Side-chain replacements in a minibinder against ClpS

The target was the ATP-dependent Clp protease adapter protein ClpS from Oscillatoriales.

Target sequence: MSVETIEKRSTVRKIAPRYRVLLHNDDFNSMEYVVQTLMHTVPSLTQPQAVNIMMEAHTNGLAVVIICAQEHAEFYSETLNNHGLISTIEPDE

Starting minibinder: NSSASSSAAGQKMYKEFIELLEFLKSNSSGDAAKAFESLIERLKNADSADPDEYKKVSKEMKKILQ

The predicted pose of the binder on its target:
């Protein structure tokens, strides 16, 4: 009974639909602020990843921050917007 | 001629890029830190109206980060 519960937790994550967290170009915040905010909000991002995401948004107008379950994507995007960045989410189809 | 480098937008972009590079340098050591310092000096000595220098420094920064 209890051993099977542990295995269920690892399987449930694979079933959840995936969402892209997007970062849009931002002319109001400094490059450093954007990088630090990304790293603080999404702890799984490395410094090189956060810099690349910031530069892609700056250059192309849009960058993918992370792909994750909908509930996490909503939290990350809301947190980014609360810090003055421009973020949206969309299904990762 | 006398108003060169007075553009607020160009000065802001160079200042922000220098701040980013100083942040990256502070989180690195050894050769990487020296490379970031070299890029900082290039931007400090460059004309903020020169988009080619900004692009070159951006490419070098990405190489250091890889």
């Amino acid at each position: 009974m209890s051993v099977e519960t542990i295995e269920k937790r690892s399987t449930v994550r694979k079933i959840a639909p995936r969402y892209r967290v997007l970062l849009h170009n931002d002319d109001f915040n400094s490059m450093e602020y954007v990088v630090q905010t990304l790293m603080h909000t999404v702890p799984s991002l490395t410094q090189p990843q956060a810099v690349n995401i910031m530069m892609e948004a700056h250059t192309n107008g849009l960058a993918v921050v992370i792909i994750c379950a909908q509930e996490h994507a909503e939290f990350y995007s809301e947190t980014l917007n609360n810090h003055g960045l421009i973020s949206t989410i969309e299904p990762d189809e | 001629n006398s108003s060169a480098s007075s553009s607020a937008a160009g000065q802001k972009m160079y200042k922000e890029f220098i701040e980013l590079l100083e942040f990256l340098k502070s989180n690195s050591s050894g050769d990487a830190a020296k490379a970031f310092e070299s890029l900082i000096e290039r931007l400090k000595n460059a004309d903020s109206a020169d988009p080619d220098e900004y692009k070159k420094v951006s490419k070098e920064m990405k190489k250091i980060l890889q």

All structures and outcomes described here were computed, and none rests on a measured affinity.

The first design carried E16->A/F17->Y in the binder's first helix, where E16 lay against the target's S30 and F17 against its M31. Predicted binding was greatly reduced, and the starting sequence remained the current lead. The complex could not be modelled reliably, leaving it unclear whether the shortened side chain or the added hydroxyl was responsible.

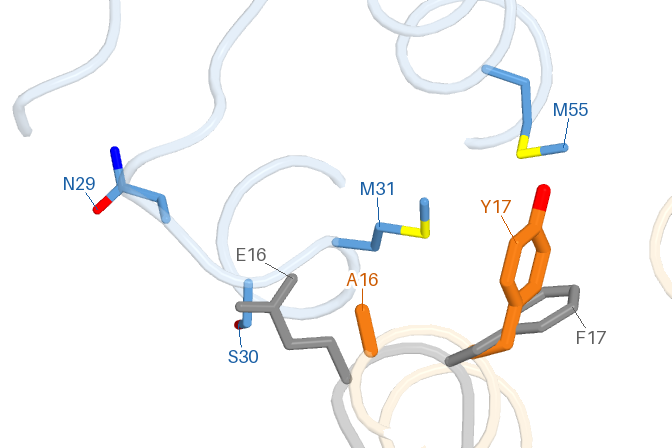
E16->A/F17->Y near target N29, S30, M31 and M55, with old side chains in gray, new ones in orange and target residues in blue. Dashes in these pictures mark polar contacts in a single prediction; the discussion ignores those that don't recur across predictions.

G10->A/K62->M changed a first-helix glycine without lasting target contact and a third-helix lysine that grazed the target's M55. The calculation favored this design, which became the current lead. M62 rested against target N52, while A10 stayed off the interface. Methionine may fit this surface better than a charged lysine, although alanine could also have helped by stabilizing the helix.

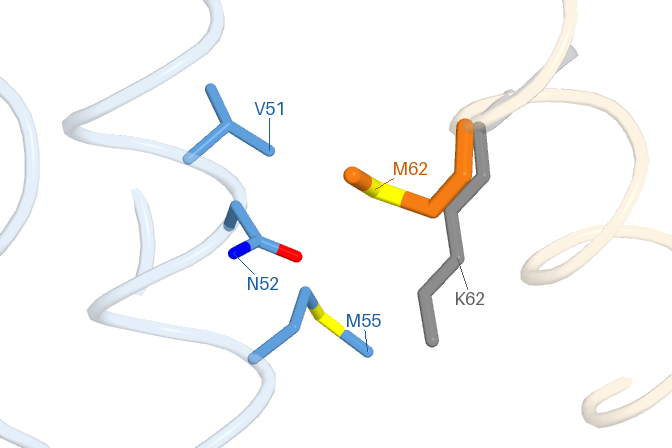
K62->M beside target V51, N52 and M55.

Next came M13->S/E16->K/F23->W/N45->A. In the current lead, E16 touched the target's S30 and F23 its E32 and Q36, whereas M13 and the second-helix N45 had no consistent partner. Predicted binding improved, and all four replacements were kept. S13 hydrogen-bonded to target H58, K16 lay along M31 and hydrogen-bonded to the backbone of D27 and N29, and W23 extended the aromatic contact to V35. A45 stayed clear, and the binder's N27 lost a hydrogen bond to target Q47. A positive charge by an acidic loop and a broader ring both plausibly helped, but their contributions could not be separated.

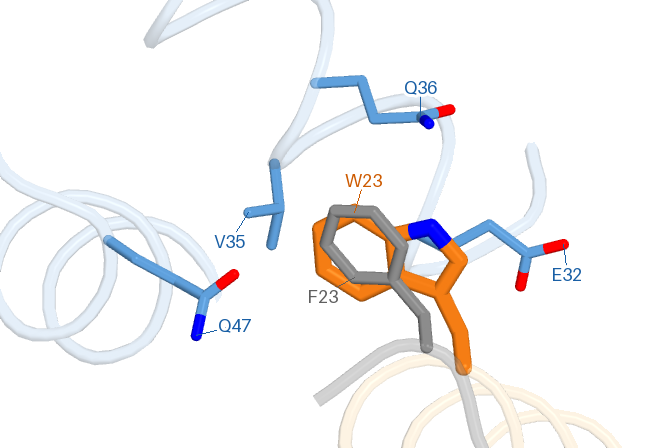
F23->W against target E32, V35, Q36 and Q47.

E19->N/E22->K removed two acids from the first helix. E19 sat close to the like-charged E32 of the target, and E22 had no regular contact. The design was predicted to bind better and became the current lead. N19 only brushed E32, and K22 found no partner, so the gain probably reflected relief of repulsion, to which either replacement could have contributed.

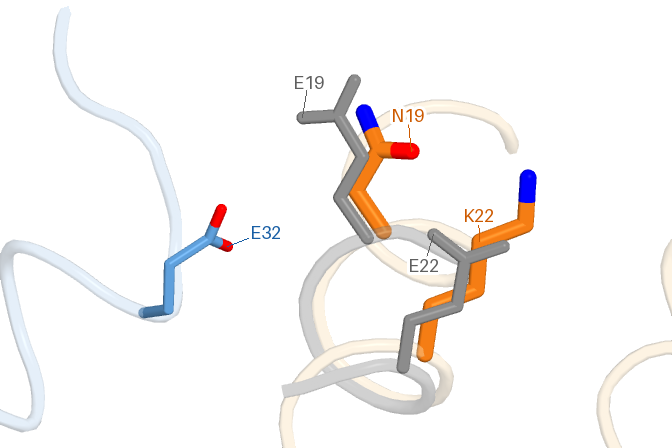
E19->N/E22->K with target E32.

K16->M/W23->A altered two interface residues. K16 touched target M31 and hydrogen-bonded to the backbone of D26, D27 and N29, while W23 covered E32, V35 and Q36. The model judged this design less likely to bind, and it was dropped. M16 retained only the M31 contact and A23 only that with E32. A new hydrogen bond from the binder's K12 to the backbone of target D27 apparently did not make up for the lost polar anchoring and aromatic surface.

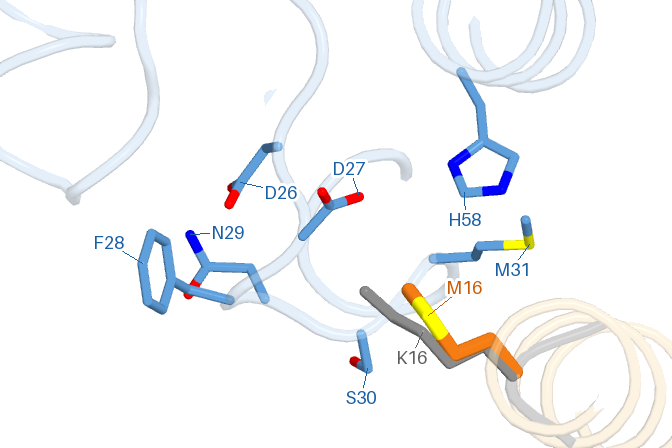
K16->M beside target residues D26 to M31 and H58.

In K12->Y/N19->H, both original residues were peripheral, K12 skimming the target's D27 and N19 its E32. Predicted binding was reduced, so neither replacement was retained. The new rings made the same marginal contacts, which did not explain the result, though losing a positive charge near D27 may have mattered.

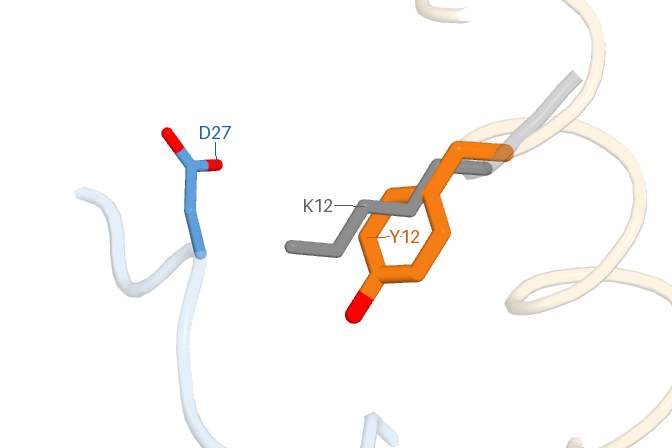
K12->Y near target D27.

K16->M/L20->K/Y54->F/M61->K spanned the first and third helices. K16 held the target's acidic loop, L20 lay against its M31 and E32, Y54 touched M55 and hydrogen-bonded to H58, and M61 met V51 and M55. The calculation strongly disfavored the design and produced no dependable arrangement of the complex. Removing hydrogen-bonding groups while putting two charges on a largely nonpolar face was probably costly, but no single replacement could be blamed.

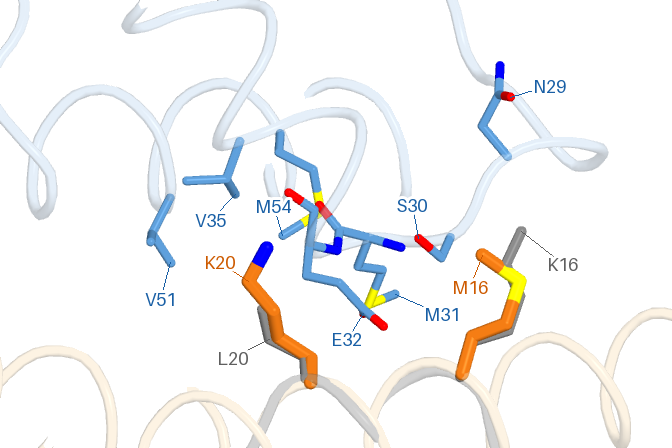
L20->K/K16->M, laid onto the current lead's pose, with target N29 to E32, V35, V51 and M54.

N19->H/L20->Y enlarged neighboring residues, N19 at the fringe of target E32 and L20 against M31 and E32. This design was predicted to bind far worse and was discarded. Y20 reached beyond those partners to the target's V35, V51 and M54, but the binder's W23 lost V35. H19 made no lasting contact, and K16 gained one with target S30. The tyrosine may have crowded the site despite touching more of it, although H19 could have shared the cost.

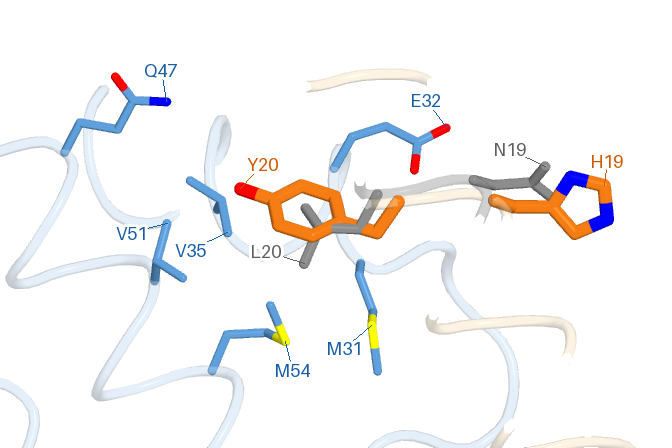
N19->H/L20->Y with target M31, E32, V35, Q47, V51 and M54.

S2->T/A32->K involved the binder's N-terminal loop and second helix, at positions that did not engage the target. Predicted binding was essentially unchanged, and the current lead stood. Both new residues likewise stayed off the interface, which probably accounted for their tolerance.

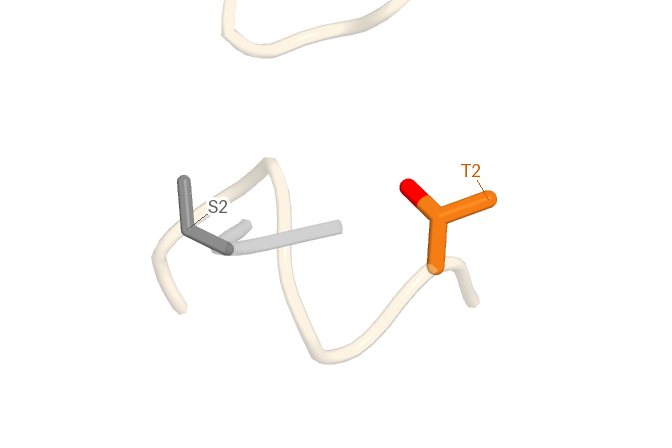
S2->T, with the earlier binder laid onto the new pose and no target residue close enough to draw.

K16->R/L20->V replaced, with chemically similar residues, the lysine bonded to the target's loop backbone and the leucine on its M31 and E32. Predicted binding fell steeply, and the pair was rejected. No trustworthy complex emerged, but conserving charge and hydrophobicity had evidently been insufficient. Arginine has a bulkier tip, and valine is shorter and less suited to a helix, so either could have spoiled the fit.

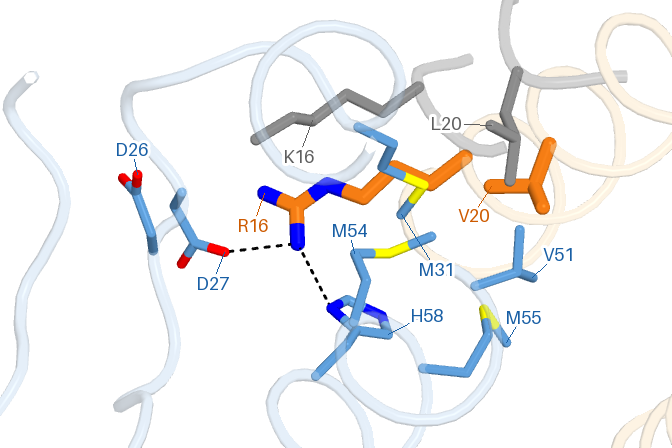
K16->R/L20->V with target D26, D27, M31, V51, M54, M55 and H58.

S5->E/S58->K changed a first-helix serine away from the interface and a third-helix serine in faint contact with target M55. The calculation showed no real preference, and the current lead was retained. K58 settled against M55, while the binder's M62 lost contact with target V51, perhaps an even exchange. E5 did not engage the target.

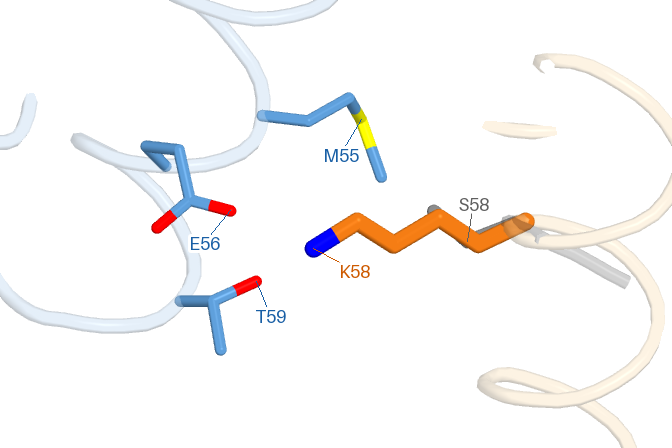
S58->K near target M55, E56 and T59.

K16->V/F17->M replaced the lysine anchoring the target's acidic loop and the adjacent phenylalanine, which in the current lead touched target M55. The design was much less likely to bind, by the model, and was not kept. V16 and M17 preserved the contacts with M31 and M55 respectively, but the hydrogen bonds from position 16 to the loop vanished. Valine cannot supply them, which offered a likely reason, though the loss of the ring may also have counted.

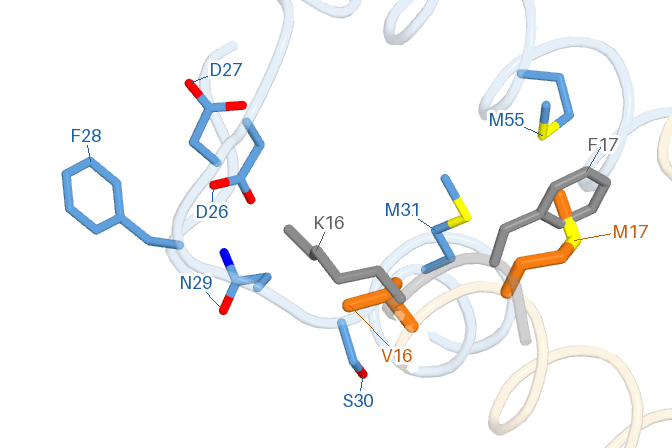
K16->V/F17->M with target residues D26 to M31 and M55.

F17->M/L20->Q left K16 intact and changed the residues lying against target M55 and against M31 and E32. Predicted binding was again sharply reduced, so the current lead stayed. The modelled complex was too uncertain for contacts to be assigned. A polar amide may be a poor match for M31, and a flexible methionine may support the helix less well than phenylalanine.

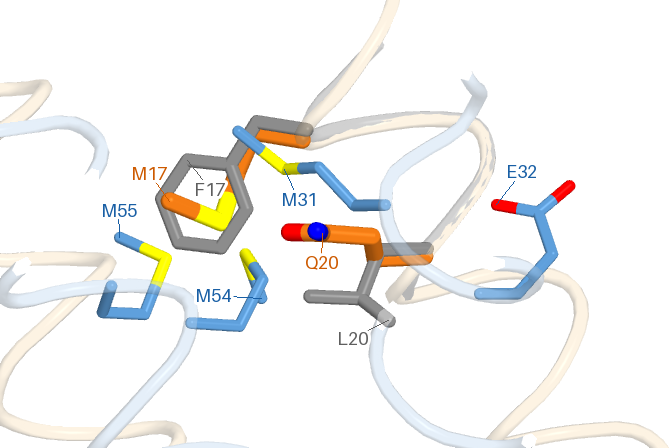
F17->M/L20->Q, laid onto the current lead's pose, with target M31, E32, M54 and M55.

K15->R/V57->I made conservative changes in the first and third helices, at residues with no persistent target contact. The design was favored by the calculation and became the current lead. Neither new side chain engaged the target, but the binder's K12 gained a hydrogen bond to the backbone of target D27. Any benefit was presumably indirect, perhaps through a small shift in how the helices sat.

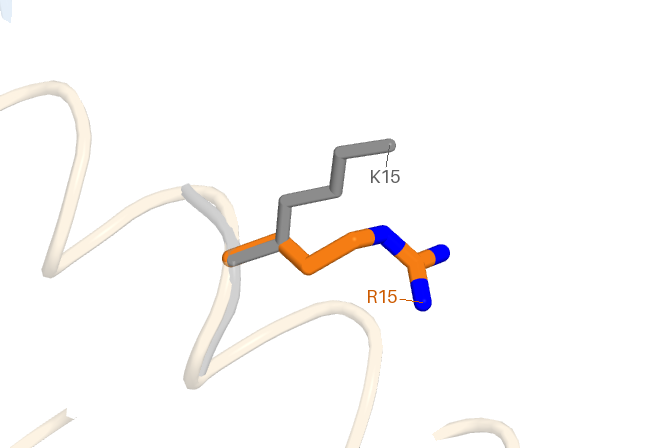
K15->R, with no target residue close enough to draw.

N27->Q/S58->K paired a first-helix asparagine, by then without a target partner, with the serine that grazed target M55. Predicted binding stayed about level, and neither change was adopted. Q27 remained unengaged, while K58 lay against M55 and formed a salt bridge with target E56. Such a bridge at the edge of an interface may gain little over interactions with water.

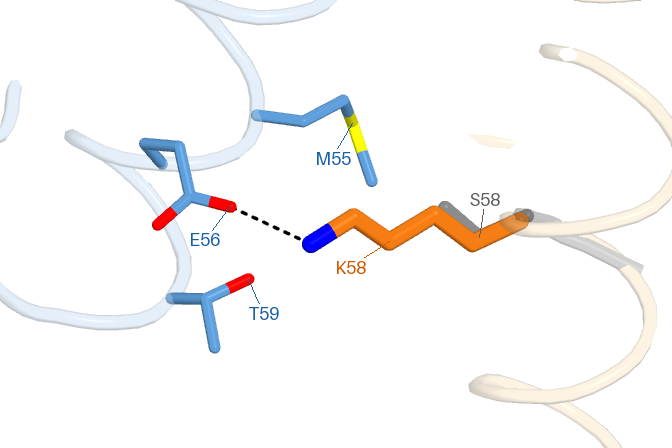
S58->K with target M55, E56 and T59.

I18->V/K34->A/D52->A/S58->Y touched all three helices, although only S58 had even a light contact, with target M55. The calculation heavily disfavored the design, and it was set aside. Y58 rested on M55 and hydrogen-bonded to target N52, but the binder's Y54 lost its bond to H58 and M62 lost N52. Since lysine had been tolerated at position 58, the rigid ring may have displaced its neighbors. The other three residues stayed off the interface but could have weakened the fold.

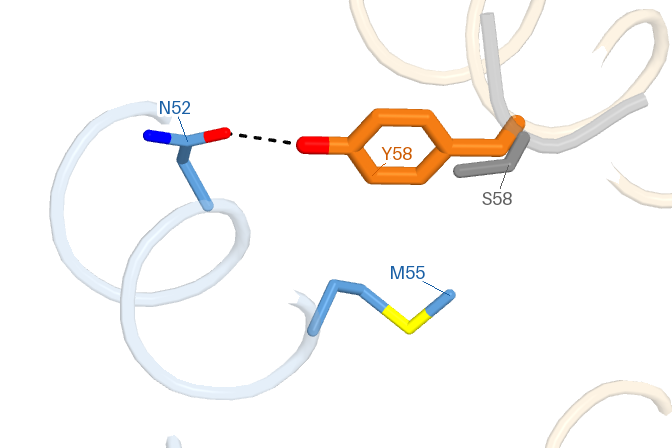
S58->Y beside target N52 and M55.

Y54->D/L65->Q altered both ends of the third helix's binding face. Y54 touched target M55 and hydrogen-bonded to H58, and L65 covered P48 and V51. The design was predicted to bind much worse and was abandoned. D54 no longer engaged the target, and the binder's M61 lost V51. Q65 kept the leucine's partners and hydrogen-bonded to target Q47, while W23 also reached Q47 and K16 bonded to the D27 backbone. These additions seemingly could not offset the loss of the tyrosine and of nonpolar character.

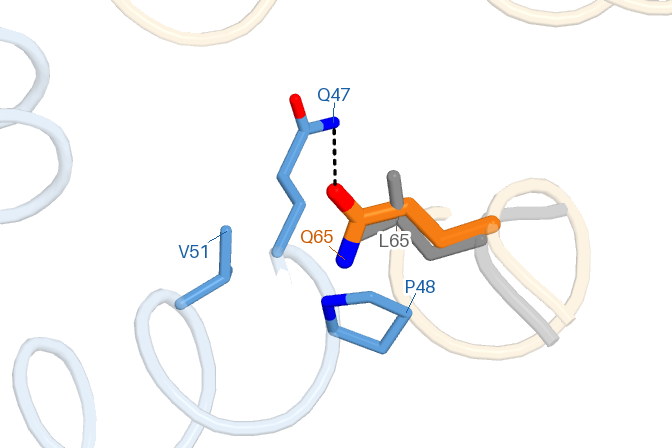
L65->Q with target Q47, P48 and V51.

A33->K/F36->L changed two second-helix residues that lacked regular target contacts. By the model, binding was about as likely as before, and the current lead was kept. Neither new residue joined the interface, consistent with a supporting role for this helix.

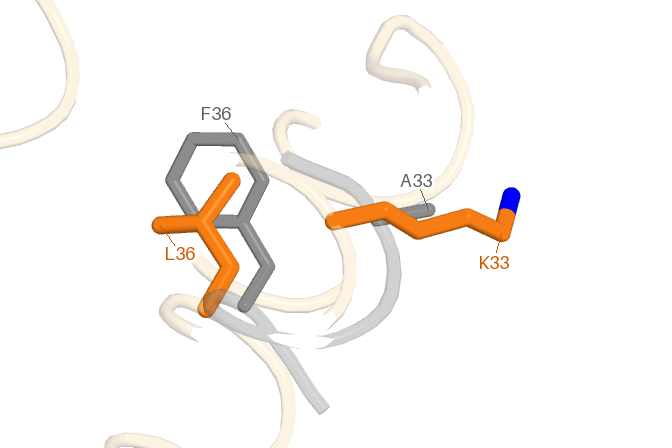
A33->K/F36->L, with no target residue close enough to draw.

S3->P/S38->G replaced serines in the N-terminal loop and second helix, both off the binding face. Predicted binding was effectively unaltered, and the pair was not carried forward. The new residues also stayed clear of the target, and any change in backbone flexibility appeared to matter little.

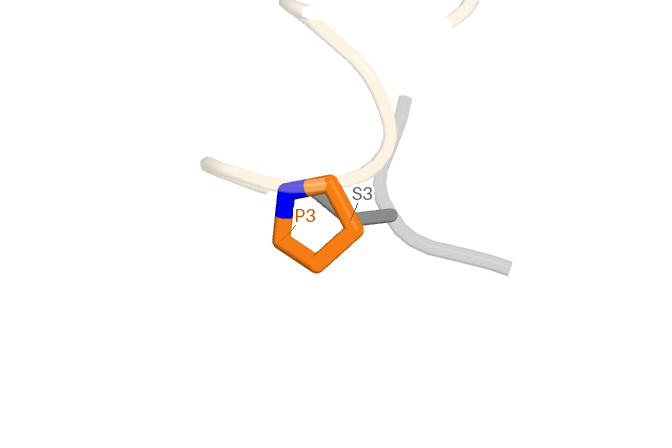
S3->P, with no target residue close enough to draw.

The best design overall was therefore the one completed by K15->R/V57->I, which also carried G10->A/K62->M, M13->S/E16->K/F23->W/N45->A and E19->N/E22->K. Its interface was modelled with confidence, and it was predicted to bind far better than the starting design.

Final minibinder: NSSASSSAAAQKSYRKFINLLKWLKSNSSGDAAKAFESLIERLKAADSADPDEYKKISKEMMKILQ

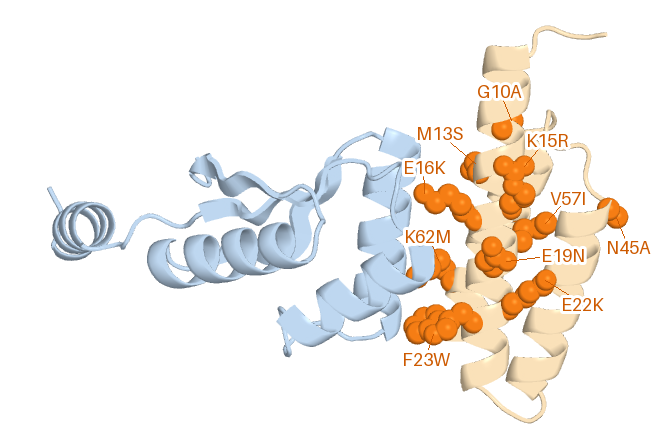
The whole final complex, with the target in pale blue, the binder in pale orange and side chains that differ from the start as orange spheres.

Taken together, the predictions favored a nonpolar center built from the binder's first and third helices. Leucine at position 20 fitted against the target's M31, E32 and M54, and a broad tryptophan at 23 covered E32, V35 and Q36. Methionines at 61 and 62 and leucine at 65 shared the surface formed by target P48, V51, N52 and M55. Around this center, the calculation favored lysines at 12 and 16 bonding to the backbone of the target's D26 to N29 loop, and serine at 13 and tyrosine at 54 bonding to H58. A neutral residue at 19 appeared preferable to an acid beside target E32.

Because replacements always came in groups, the cautions are inferences. Every design that replaced the binder's K16, F17, L20 or Y54 was predicted to bind worse, with L20 exchanged for smaller, larger, polar and charged residues alike. The predictions also argued against shrinking W23, placing polar residues at 61 or 65, or adding a ring at 58. The N-terminal loop and several second-helix positions tolerated change, while extra contacts brought no predicted benefit where they came at the expense of established ones.